# Minibinder mutations against a Penicillium Ecp2 effector domain protein

The binder covered a mostly helical surface of an Ecp2 effector protein domain-containing protein from Penicillium. Two helical stretches and an adjoining loop presented hydrophobic side chains mixed with amides and charged groups. All structures and outcomes here were model predictions, and none was measured experimentally.

Target sequence: MYFKQAFIASVAVLSPAVLGNITCETTDGSPEIADVTDVINYLNGHAGTFEPDIYASSKCRTVANVGSAAVAMCGDEGYSGTDLGKDALDIQNECLNDGRVGGTKHLDNGDRIEVIHS

Starting binder sequence: SREAALALYERFSAEDRALLKINYNFQVSAGFSEDEIAETFRTLAERRFPDVTLSLDDYRDLIRIVQ

Computed backbone of the complex, before any changes:
């Protein structure tokens, strides 16, 4: 379960491309904002918990995609759709550039959430 | 004040104004309070415009403009 108070408590040592716990990776190949918005809203409406793919070598699982946009969860823990949607929204808020969004949110437990091209 | 909120709103690009609306819609749907939404707007505004020093009440007024 993802607790709201956690999103204000994490401070990571940052490079210039990382602001707070988010690293922006937006390029011309990144997904379009309309598709990222659609996947965020899909995740927010999803009941239940997305479970990790702990046996994949990457430990990453694509949990949803719409058009050019995909959201992946990477690591050991499961997350609700609303929590994943909020994480993707945080990435969008930080990393939106010229109609495209790409980035990674690093969680306190070492897991990460990615907004990538589908 | 509403005047300050409107002035800030007009500083945002069209792309960022759409982003304010996306954030509002998501957070209402997810059950966030008005103050939580206002805090999100403050964070976004300060990221875009480091010189902005508006109050939380101004950001509550910004919600009224966005919604």
């Amino acid at each position: 379960m993802y607790f709201k108070q956690a999103f204000i408590a994490s401070v990571a040592v940052l490079s210039p491309a990382v602001l707070g716990n988010i690293t922006c990776e937006t390029t011309d190949g990144s997904p379009e904002i309309a598709d990222v918005t659609d996947v965020i809203n899909y995740l927010n409406g999803h009941a239940g918990t997305f479970e990790p793919d702990i046996y994949a070598s990457s430990k990453c699982r694509t949990v949803a995609n719409v058009g050019s946009a995909a959201v992946a969860m990477c690591g050991d823990e499961g997350y609700s759709g609303t929590d994943l949607g909020k994480d993707a929204l945080d990435i969008q808020n930080e990393c939106l550039n010229d109609g495209r969004v790409g980035g990674t949110k690093h969680l306190d437990n070492g897991d990460r959430i990615e907004v990538i091209h589908s | 004040s509403r005047e300050a909120a409107l002035a800030l709103y007009e500083r945002f690009s069209a792309e960022d104004r759409a982003l304010l609306k996306i954030n509002y819609n998501f957070q209402v749907s997810a059950g966030f309070s008005e103050d939580e939404i206002a805090e999100t707007f403050r964070t976004l505004a300060e990221r875009r415009f480091p010189d902005v020093t508006l109050s939380l009440d101004d950001y509550r007024d910004l919600i009224r403009i966005v919604q």

In the starting design, the binder's second helix ran along the target, with Glu15 and Leu19 near the target's Leu96 and with Asn23 and Phe26 against its Leu89. From the third helix, Arg47 and Arg48 reached the target's Glu94 and Asn93. Each trial mutated the running best, initially this design, and was compared with it.

## Trial 1: Ile37 to Leu

When introduced into the binder, Ile37 to Leu improved predicted binding. Neither side chain at this third-helix position made steady contact with the target, so the interface did not explain the gain. Leucine generally suits helices better than isoleucine, which may have helped. The variant became the running best.

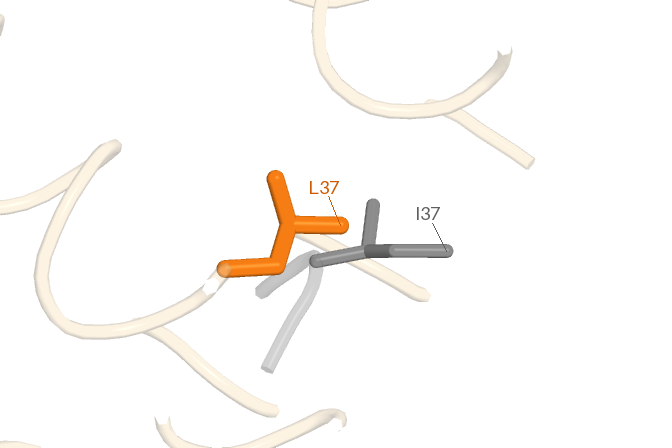
Ile37 to Leu, with the old side chain in gray and the new in orange; target residues, blue in close-ups, were too distant to draw. In every panel, a dashed line is a polar contact in that particular model; the discussion ignores those that don't recur across predictions.

## Trial 2: Asn23 to Ser

Asn23 to Ser was predicted to be highly detrimental to binding. In the second helix, Asn23 had rested against the target's Leu89 and hydrogen-bonded to its Asn93. The variant could not be placed reliably on the target, perhaps because serine was too short to do both jobs. Asn23 stayed.

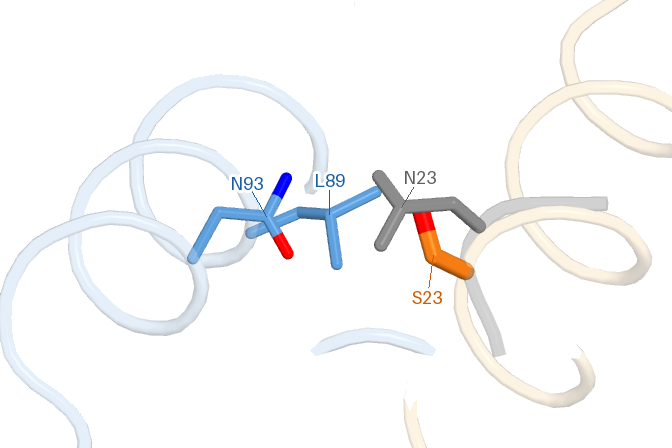
Asn23 to Ser, overlaid on the earlier pose beside the target's Leu89 and Asn93.

## Trial 3: Arg42 to Gly

Carrying Arg42 to Gly, the binder was expected to bind about as well as the running best. This third-helix position had no lasting target contact before or after, which probably explained why the side chain was dispensable. The mutation was not carried forward.

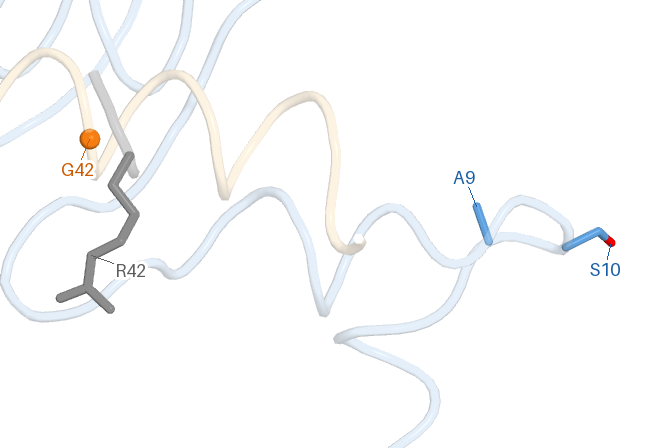
Arg42 to Gly, with the target's Ala9 and Ser10.

## Trial 4: Leu19 to Gln and Thr43 to Trp

The variant combining Leu19 to Gln and Thr43 to Trp had much lower predicted affinity. The binder's Leu19 had nestled against the target's Gln92, Asn93 and Leu96, while Thr43, in the third helix, only grazed its Glu94. No dependable binding geometry emerged. Either a polar amide replacing hydrophobic packing or a bulky indole at the rim could have been responsible, and both mutations were dropped.

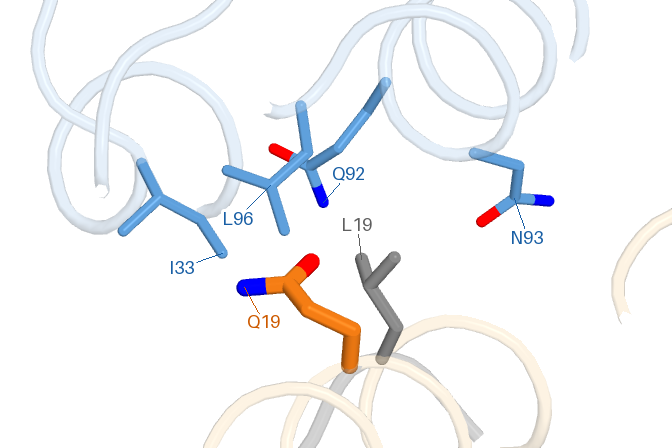
Leu19 to Gln, overlaid on the earlier pose with the target's Ile33, Gln92, Asn93 and Leu96.

## Trial 5: Leu19 to Tyr

The Leu19 to Tyr mutation severely compromised modelled affinity. Leucine's fit against the target's Gln92, Asn93 and Leu96 gave way to an uncertain placement of the whole binder. The site probably suited a compact aliphatic group better than a long ring with a polar tip. Leucine was retained.

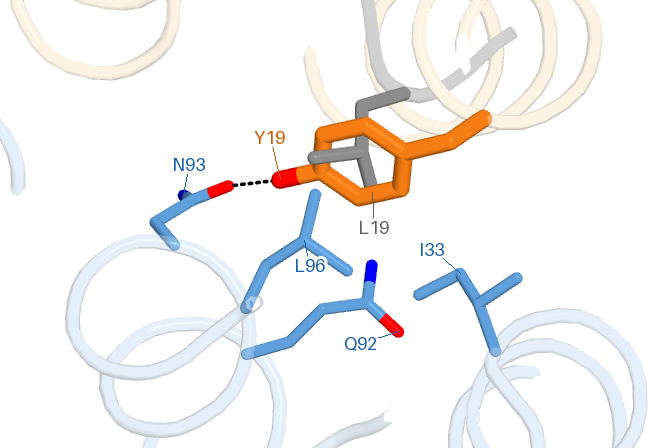
Leu19 to Tyr, with the target's Ile33, Gln92, Asn93 and Leu96.

## Trial 6: Asn23 to Glu

Asn23 to Glu came out far behind the running best in predicted binding. The model found no convincing arrangement to replace asparagine's contacts with the target's Leu89 and Asn93. Glutamate was longer and would have brought a charge against the leucine, either of which may have spoiled the fit. It was discarded.

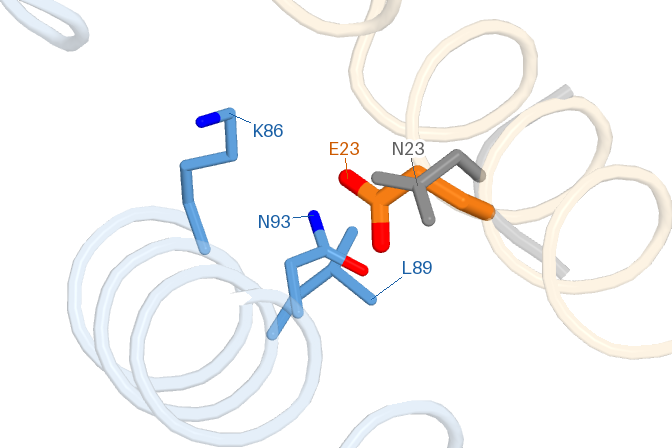
Asn23 to Glu, overlaid on the earlier pose near the target's Lys86, Leu89 and Asn93.

## Trial 7: Glu15 to Leu and Arg47 to Lys

Introduced together, Glu15 to Leu and Arg47 to Lys had little effect on predicted binding. Glu15 had touched the target's Leu96 and hydrogen-bonded to the backbone of its Gly99. Leucine lost that bond but lay against both Leu96 and Ile33, so added hydrophobic contact may have compensated. Lysine preserved arginine's packing and salt bridge with the target's Glu94. Neither mutation was kept.

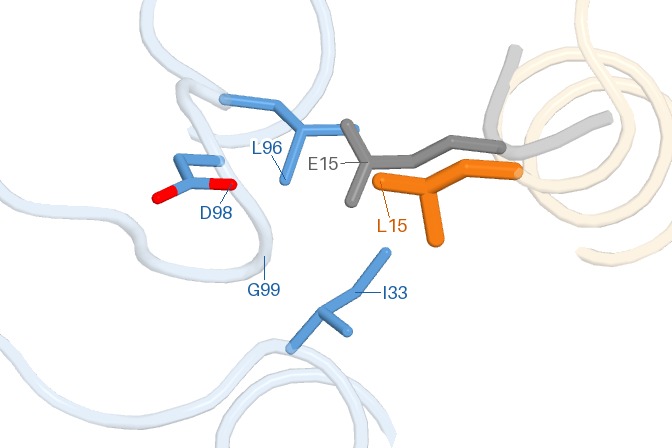
Glu15 to Leu, with the target's Ile33, Leu96, Asp98 and Gly99.

## Trial 8: Phe26 to Leu

Phe26 to Leu was computed to be very damaging to binding. The ring had sat between the target's helices, against Ile40, Asn44, Gly85, Lys86 and Leu89, and without it the binder's position became uncertain. Glycine's lack of a side chain likely left a hollow that a flat ring filled and the smaller leucine could not. Phe26 remained.

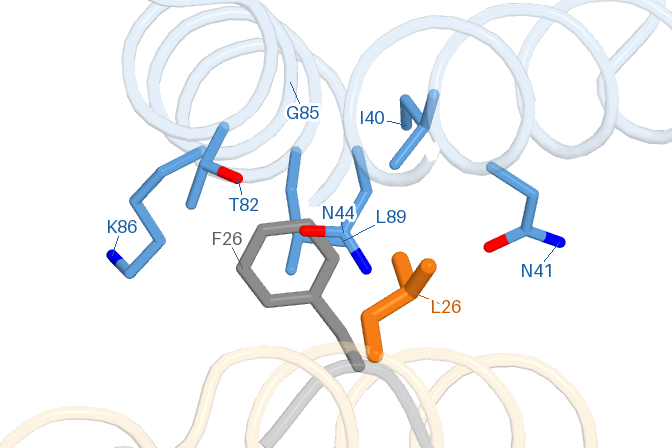
Phe26 to Leu, overlaid on the earlier pose among target residues including Ile40, Asn44, Gly85, Lys86 and Leu89.

## Trial 9: Asn23 to Asp

Carrying Asn23 to Asp, the binder was predicted to bind far worse than the running best. Aspartate nearly matched the shape that had fitted the target's Leu89 and Asn93, yet gave no trustworthy complex. It is charged and its side chain cannot donate a hydrogen bond. Together with serine and glutamate, this suggested a need for a neutral amide of asparagine's length, and Asn23 was kept.

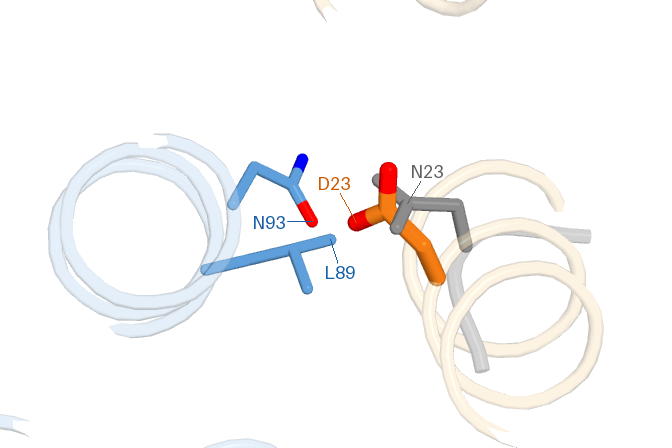
Asn23 to Asp, overlaid on the earlier pose beside the target's Leu89 and Asn93.

## Trial 10: Leu44 to Ile and Thr53 to Asn

The variant with Leu44 to Ile and Thr53 to Asn had higher predicted affinity. In the binder's third helix, isoleucine leaned on the target's Asn93 as leucine had, while loop position 53 made no consistent target contact in either form. The contacts did not account for the gain, and neither mutation could be credited alone. Both entered the running best.

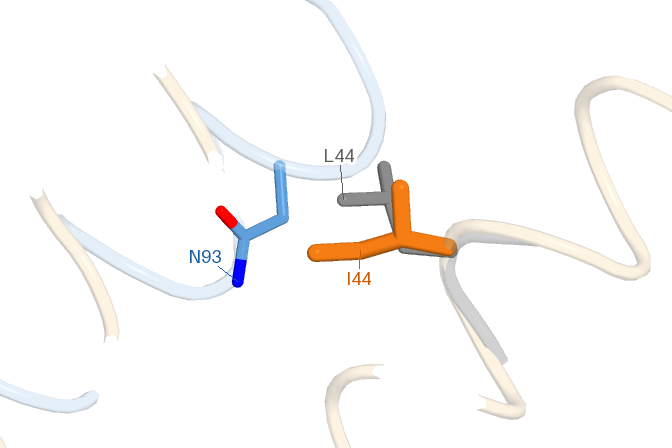
Leu44 to Ile, beside the target's Asn93.

## Trial 11: Leu19 to His and Asn23 to Phe

The Leu19 to His and Asn23 to Phe mutations sharply reduced expected affinity. The original pair, a helical turn apart, had covered the target's Leu89, Gln92, Asn93 and Leu96, whereas the variant had no well-defined placement. Histidine put a polar ring at a hydrophobic contact, and phenylalanine could not reproduce the hydrogen bond to Asn93. Either might have sufficed, and neither was adopted.

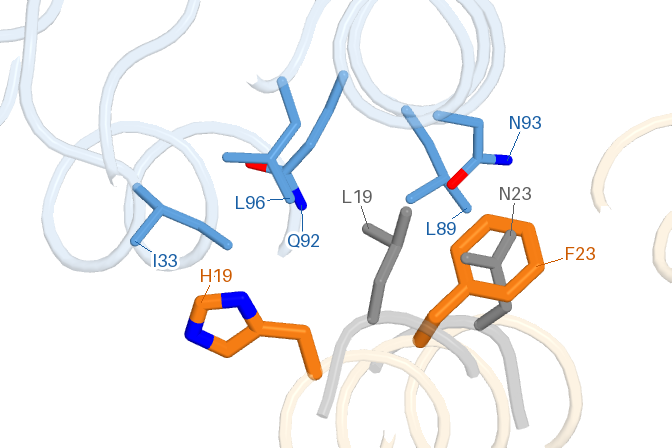
Leu19 to His and Asn23 to Phe, overlaid on the earlier pose with the target's Ile33, Leu89, Gln92, Asn93 and Leu96.

## Trial 12: Arg47 to Lys

On its own, Arg47 to Lys came out roughly level with the running best in modelled binding. Both long, positive side chains lay against the target's Glu94 and formed a salt bridge with it, so they appeared interchangeable. Arginine stayed.

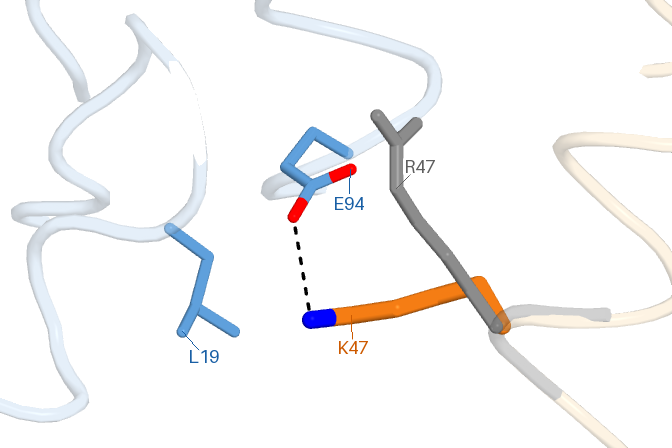
Arg47 to Lys, with the target's Leu19 and Glu94.

## Trial 13: Gln27 to Tyr

When introduced into the second helix, Gln27 to Tyr improved predicted binding. Glutamine had made no steady target contact, but tyrosine settled against the target's Lys86 and Leu89. The binder's loop residue Phe32 also gained contact with the target's Thr82. The ring probably extended the hydrophobic patch around Phe26 by covering the leucine and the lysine's hydrocarbon stem. This variant became the running best.

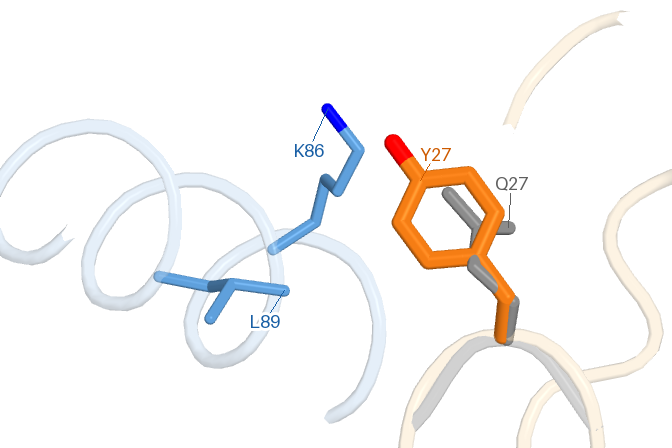
Gln27 to Tyr, with the target's Lys86 and Leu89.

## Trial 14: Ile22 to Tyr

Ile22 to Tyr was predicted to be about neutral for binding. The binder's Ile22, in the second helix, had touched the target's Ile33 and Thr37. Tyrosine kept Thr37, traded Ile33 for Leu89 and hydrogen-bonded to the target's Asn41. Elsewhere, the binder's Tyr27, Thr43 and Arg47 made new interactions, while Phe26 and Tyr27 lost some packing. Gains and losses seemed to cancel, and isoleucine was retained.

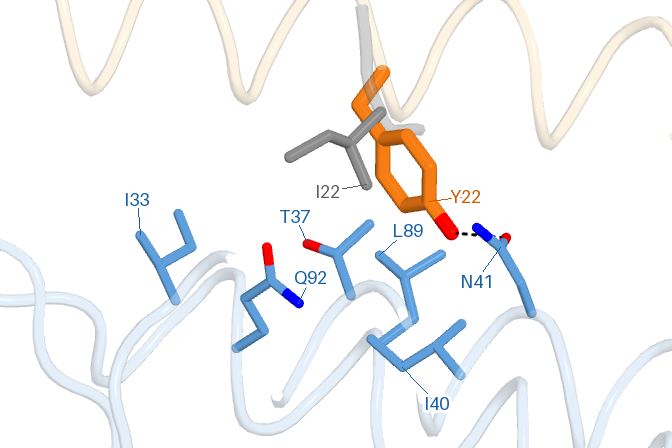
Ile22 to Tyr, among target residues including Ile33, Thr37, Asn41 and Leu89.

## Trial 15: Arg47 to Ile

Carrying Arg47 to Ile, the binder was expected to bind much like the running best. Arginine had touched the target's Leu19 and formed a salt bridge with its Glu94. Isoleucine merely rested against Glu94, and the binder's Ile22 lost contact with the target's Ile33. The salt bridge evidently added little, perhaps because water competed for both charges. The mutation was not kept.

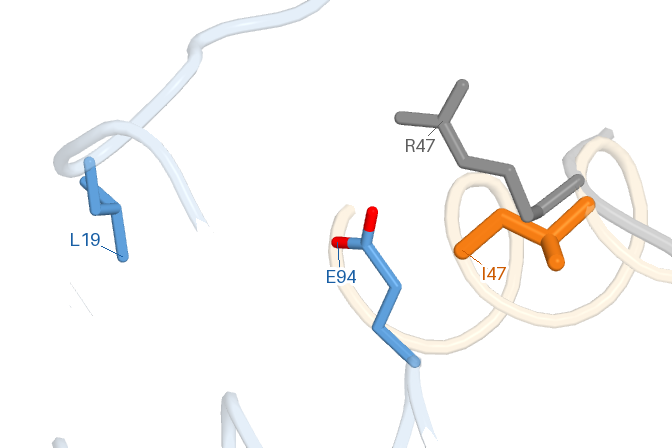
Arg47 to Ile, with the target's Leu19 and Glu94.

## Trial 16: Tyr27 to Trp

The Tyr27 to Trp variant had lower predicted affinity. Tyrosine's packing against the target's Lys86 and Leu89 disappeared, and tryptophan made no stable contact in its place. Aromatic character alone was apparently insufficient, as the wider indole may not have fitted the same spot. Tyr27 remained.

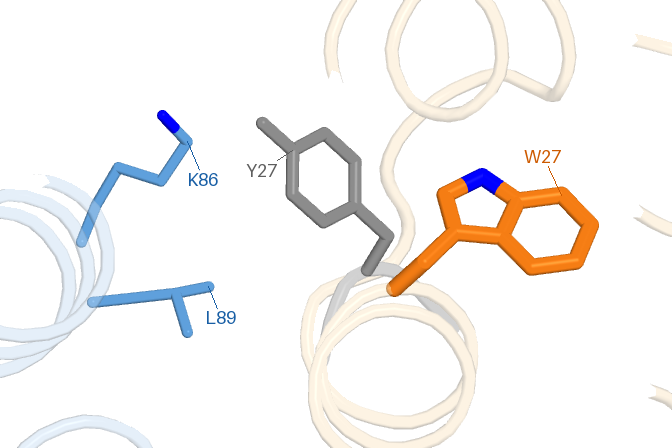
Tyr27 to Trp, with the target's Lys86 and Leu89.

## Trial 17: Ser29 to His

The Ser29 to His mutation largely spared modelled affinity. Late in the second helix, serine had hydrogen-bonded to the target's Asn44. Histidine packed against that residue instead, and the backbone of the binder's Phe26 took up a hydrogen bond to it. This may have offset contacts lost by the binder's Ile22, Tyr27 and Phe32. Serine stayed.

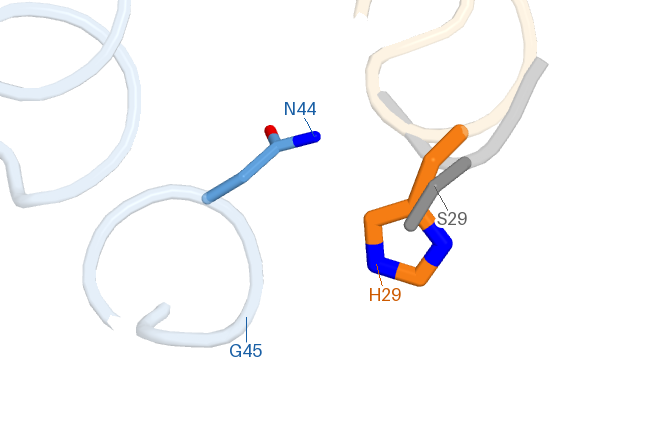
Ser29 to His, with the target's Asn44 and Gly45.

## Trial 18: Phe26 to Glu

Phe26 to Glu fell far behind the running best in predicted binding. Of the ring's contacts between the target's helices, glutamate retained only Leu89. The binder's Tyr27 also lost its packing, and Ser29 lost its hydrogen bond to the target's Asn44. As with leucine, the missing ring was the likely cause, here compounded by a charge in a largely nonpolar site. The mutation was discarded.

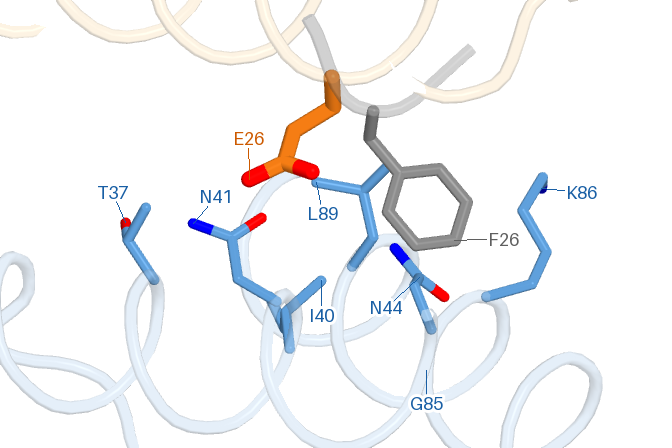
Phe26 to Glu, among target residues including Ile40, Asn44, Gly85, Lys86 and Leu89.

## Trial 19: Glu15 to Gly and Ile44 to Lys

Introduced together, Glu15 to Gly and Ile44 to Lys greatly impaired predicted binding. Glu15 had touched the target's Leu96 and Asp98 and hydrogen-bonded to the backbone of Asp98 and Gly99, while the binder's Ile44 had rested on the target's Asn93. The variant could not be positioned with confidence. Glycine removed a side chain and may have loosened the helix, and lysine put a charge at a packing position. Their effects could not be separated, and neither was kept.

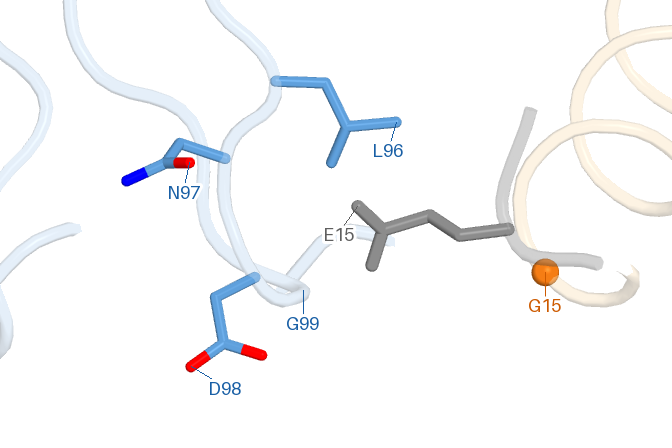
Glu15 to Gly, overlaid on the earlier pose with the target's Leu96, Asn97, Asp98 and Gly99.

## The final design

The best design overall came from trial 13 and carried Gln27 to Tyr, Ile37 to Leu, Leu44 to Ile and Thr53 to Asn. It was predicted to bind far better than the starting design, with a confidently modelled interface.

Final binder sequence: SREAALALYERFSAEDRALLKINYNFYVSAGFSEDELAETFRTIAERRFPDVNLSLDDYRDLIRIVQ

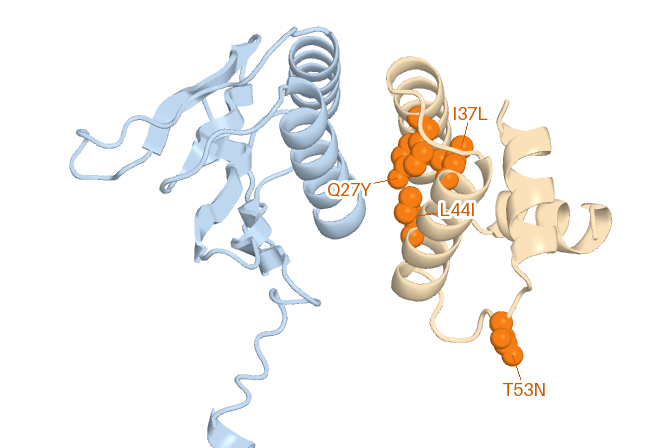
The final complex, with the target in pale blue, the binder in pale orange and the side chains that differed from the start as orange spheres.

## What the predictions favored

The predictions favored an interface carried by the binder's second helix. Position 19 called for a compact hydrophobic leucine against the target's Leu96, and position 23 for asparagine's neutral amide, bonded to the target's Asn93. Position 26 called for a phenylalanine ring between the target's Ile40, Gly85 and Leu89. At position 27, tyrosine covered the target's Lys86 and Leu89 where glutamine and tryptophan did not.

The surrounding binder positions were more tolerant. Position 22 accepted tyrosine, position 29 histidine, and position 47 lysine or isoleucine, while position 15 accepted leucine alongside Lys47. Leu37 and the pairing of Ile44 with Asn53 were favored for reasons the contacts did not reveal.

The changes to avoid were tyrosine at binder position 19, a shorter or acidic side chain at 23, loss of the ring at 26 and a bulkier ring at 27. Polar replacements at 19, and glycine at 15 with lysine at 44, were also disfavored, though only tried as double mutations.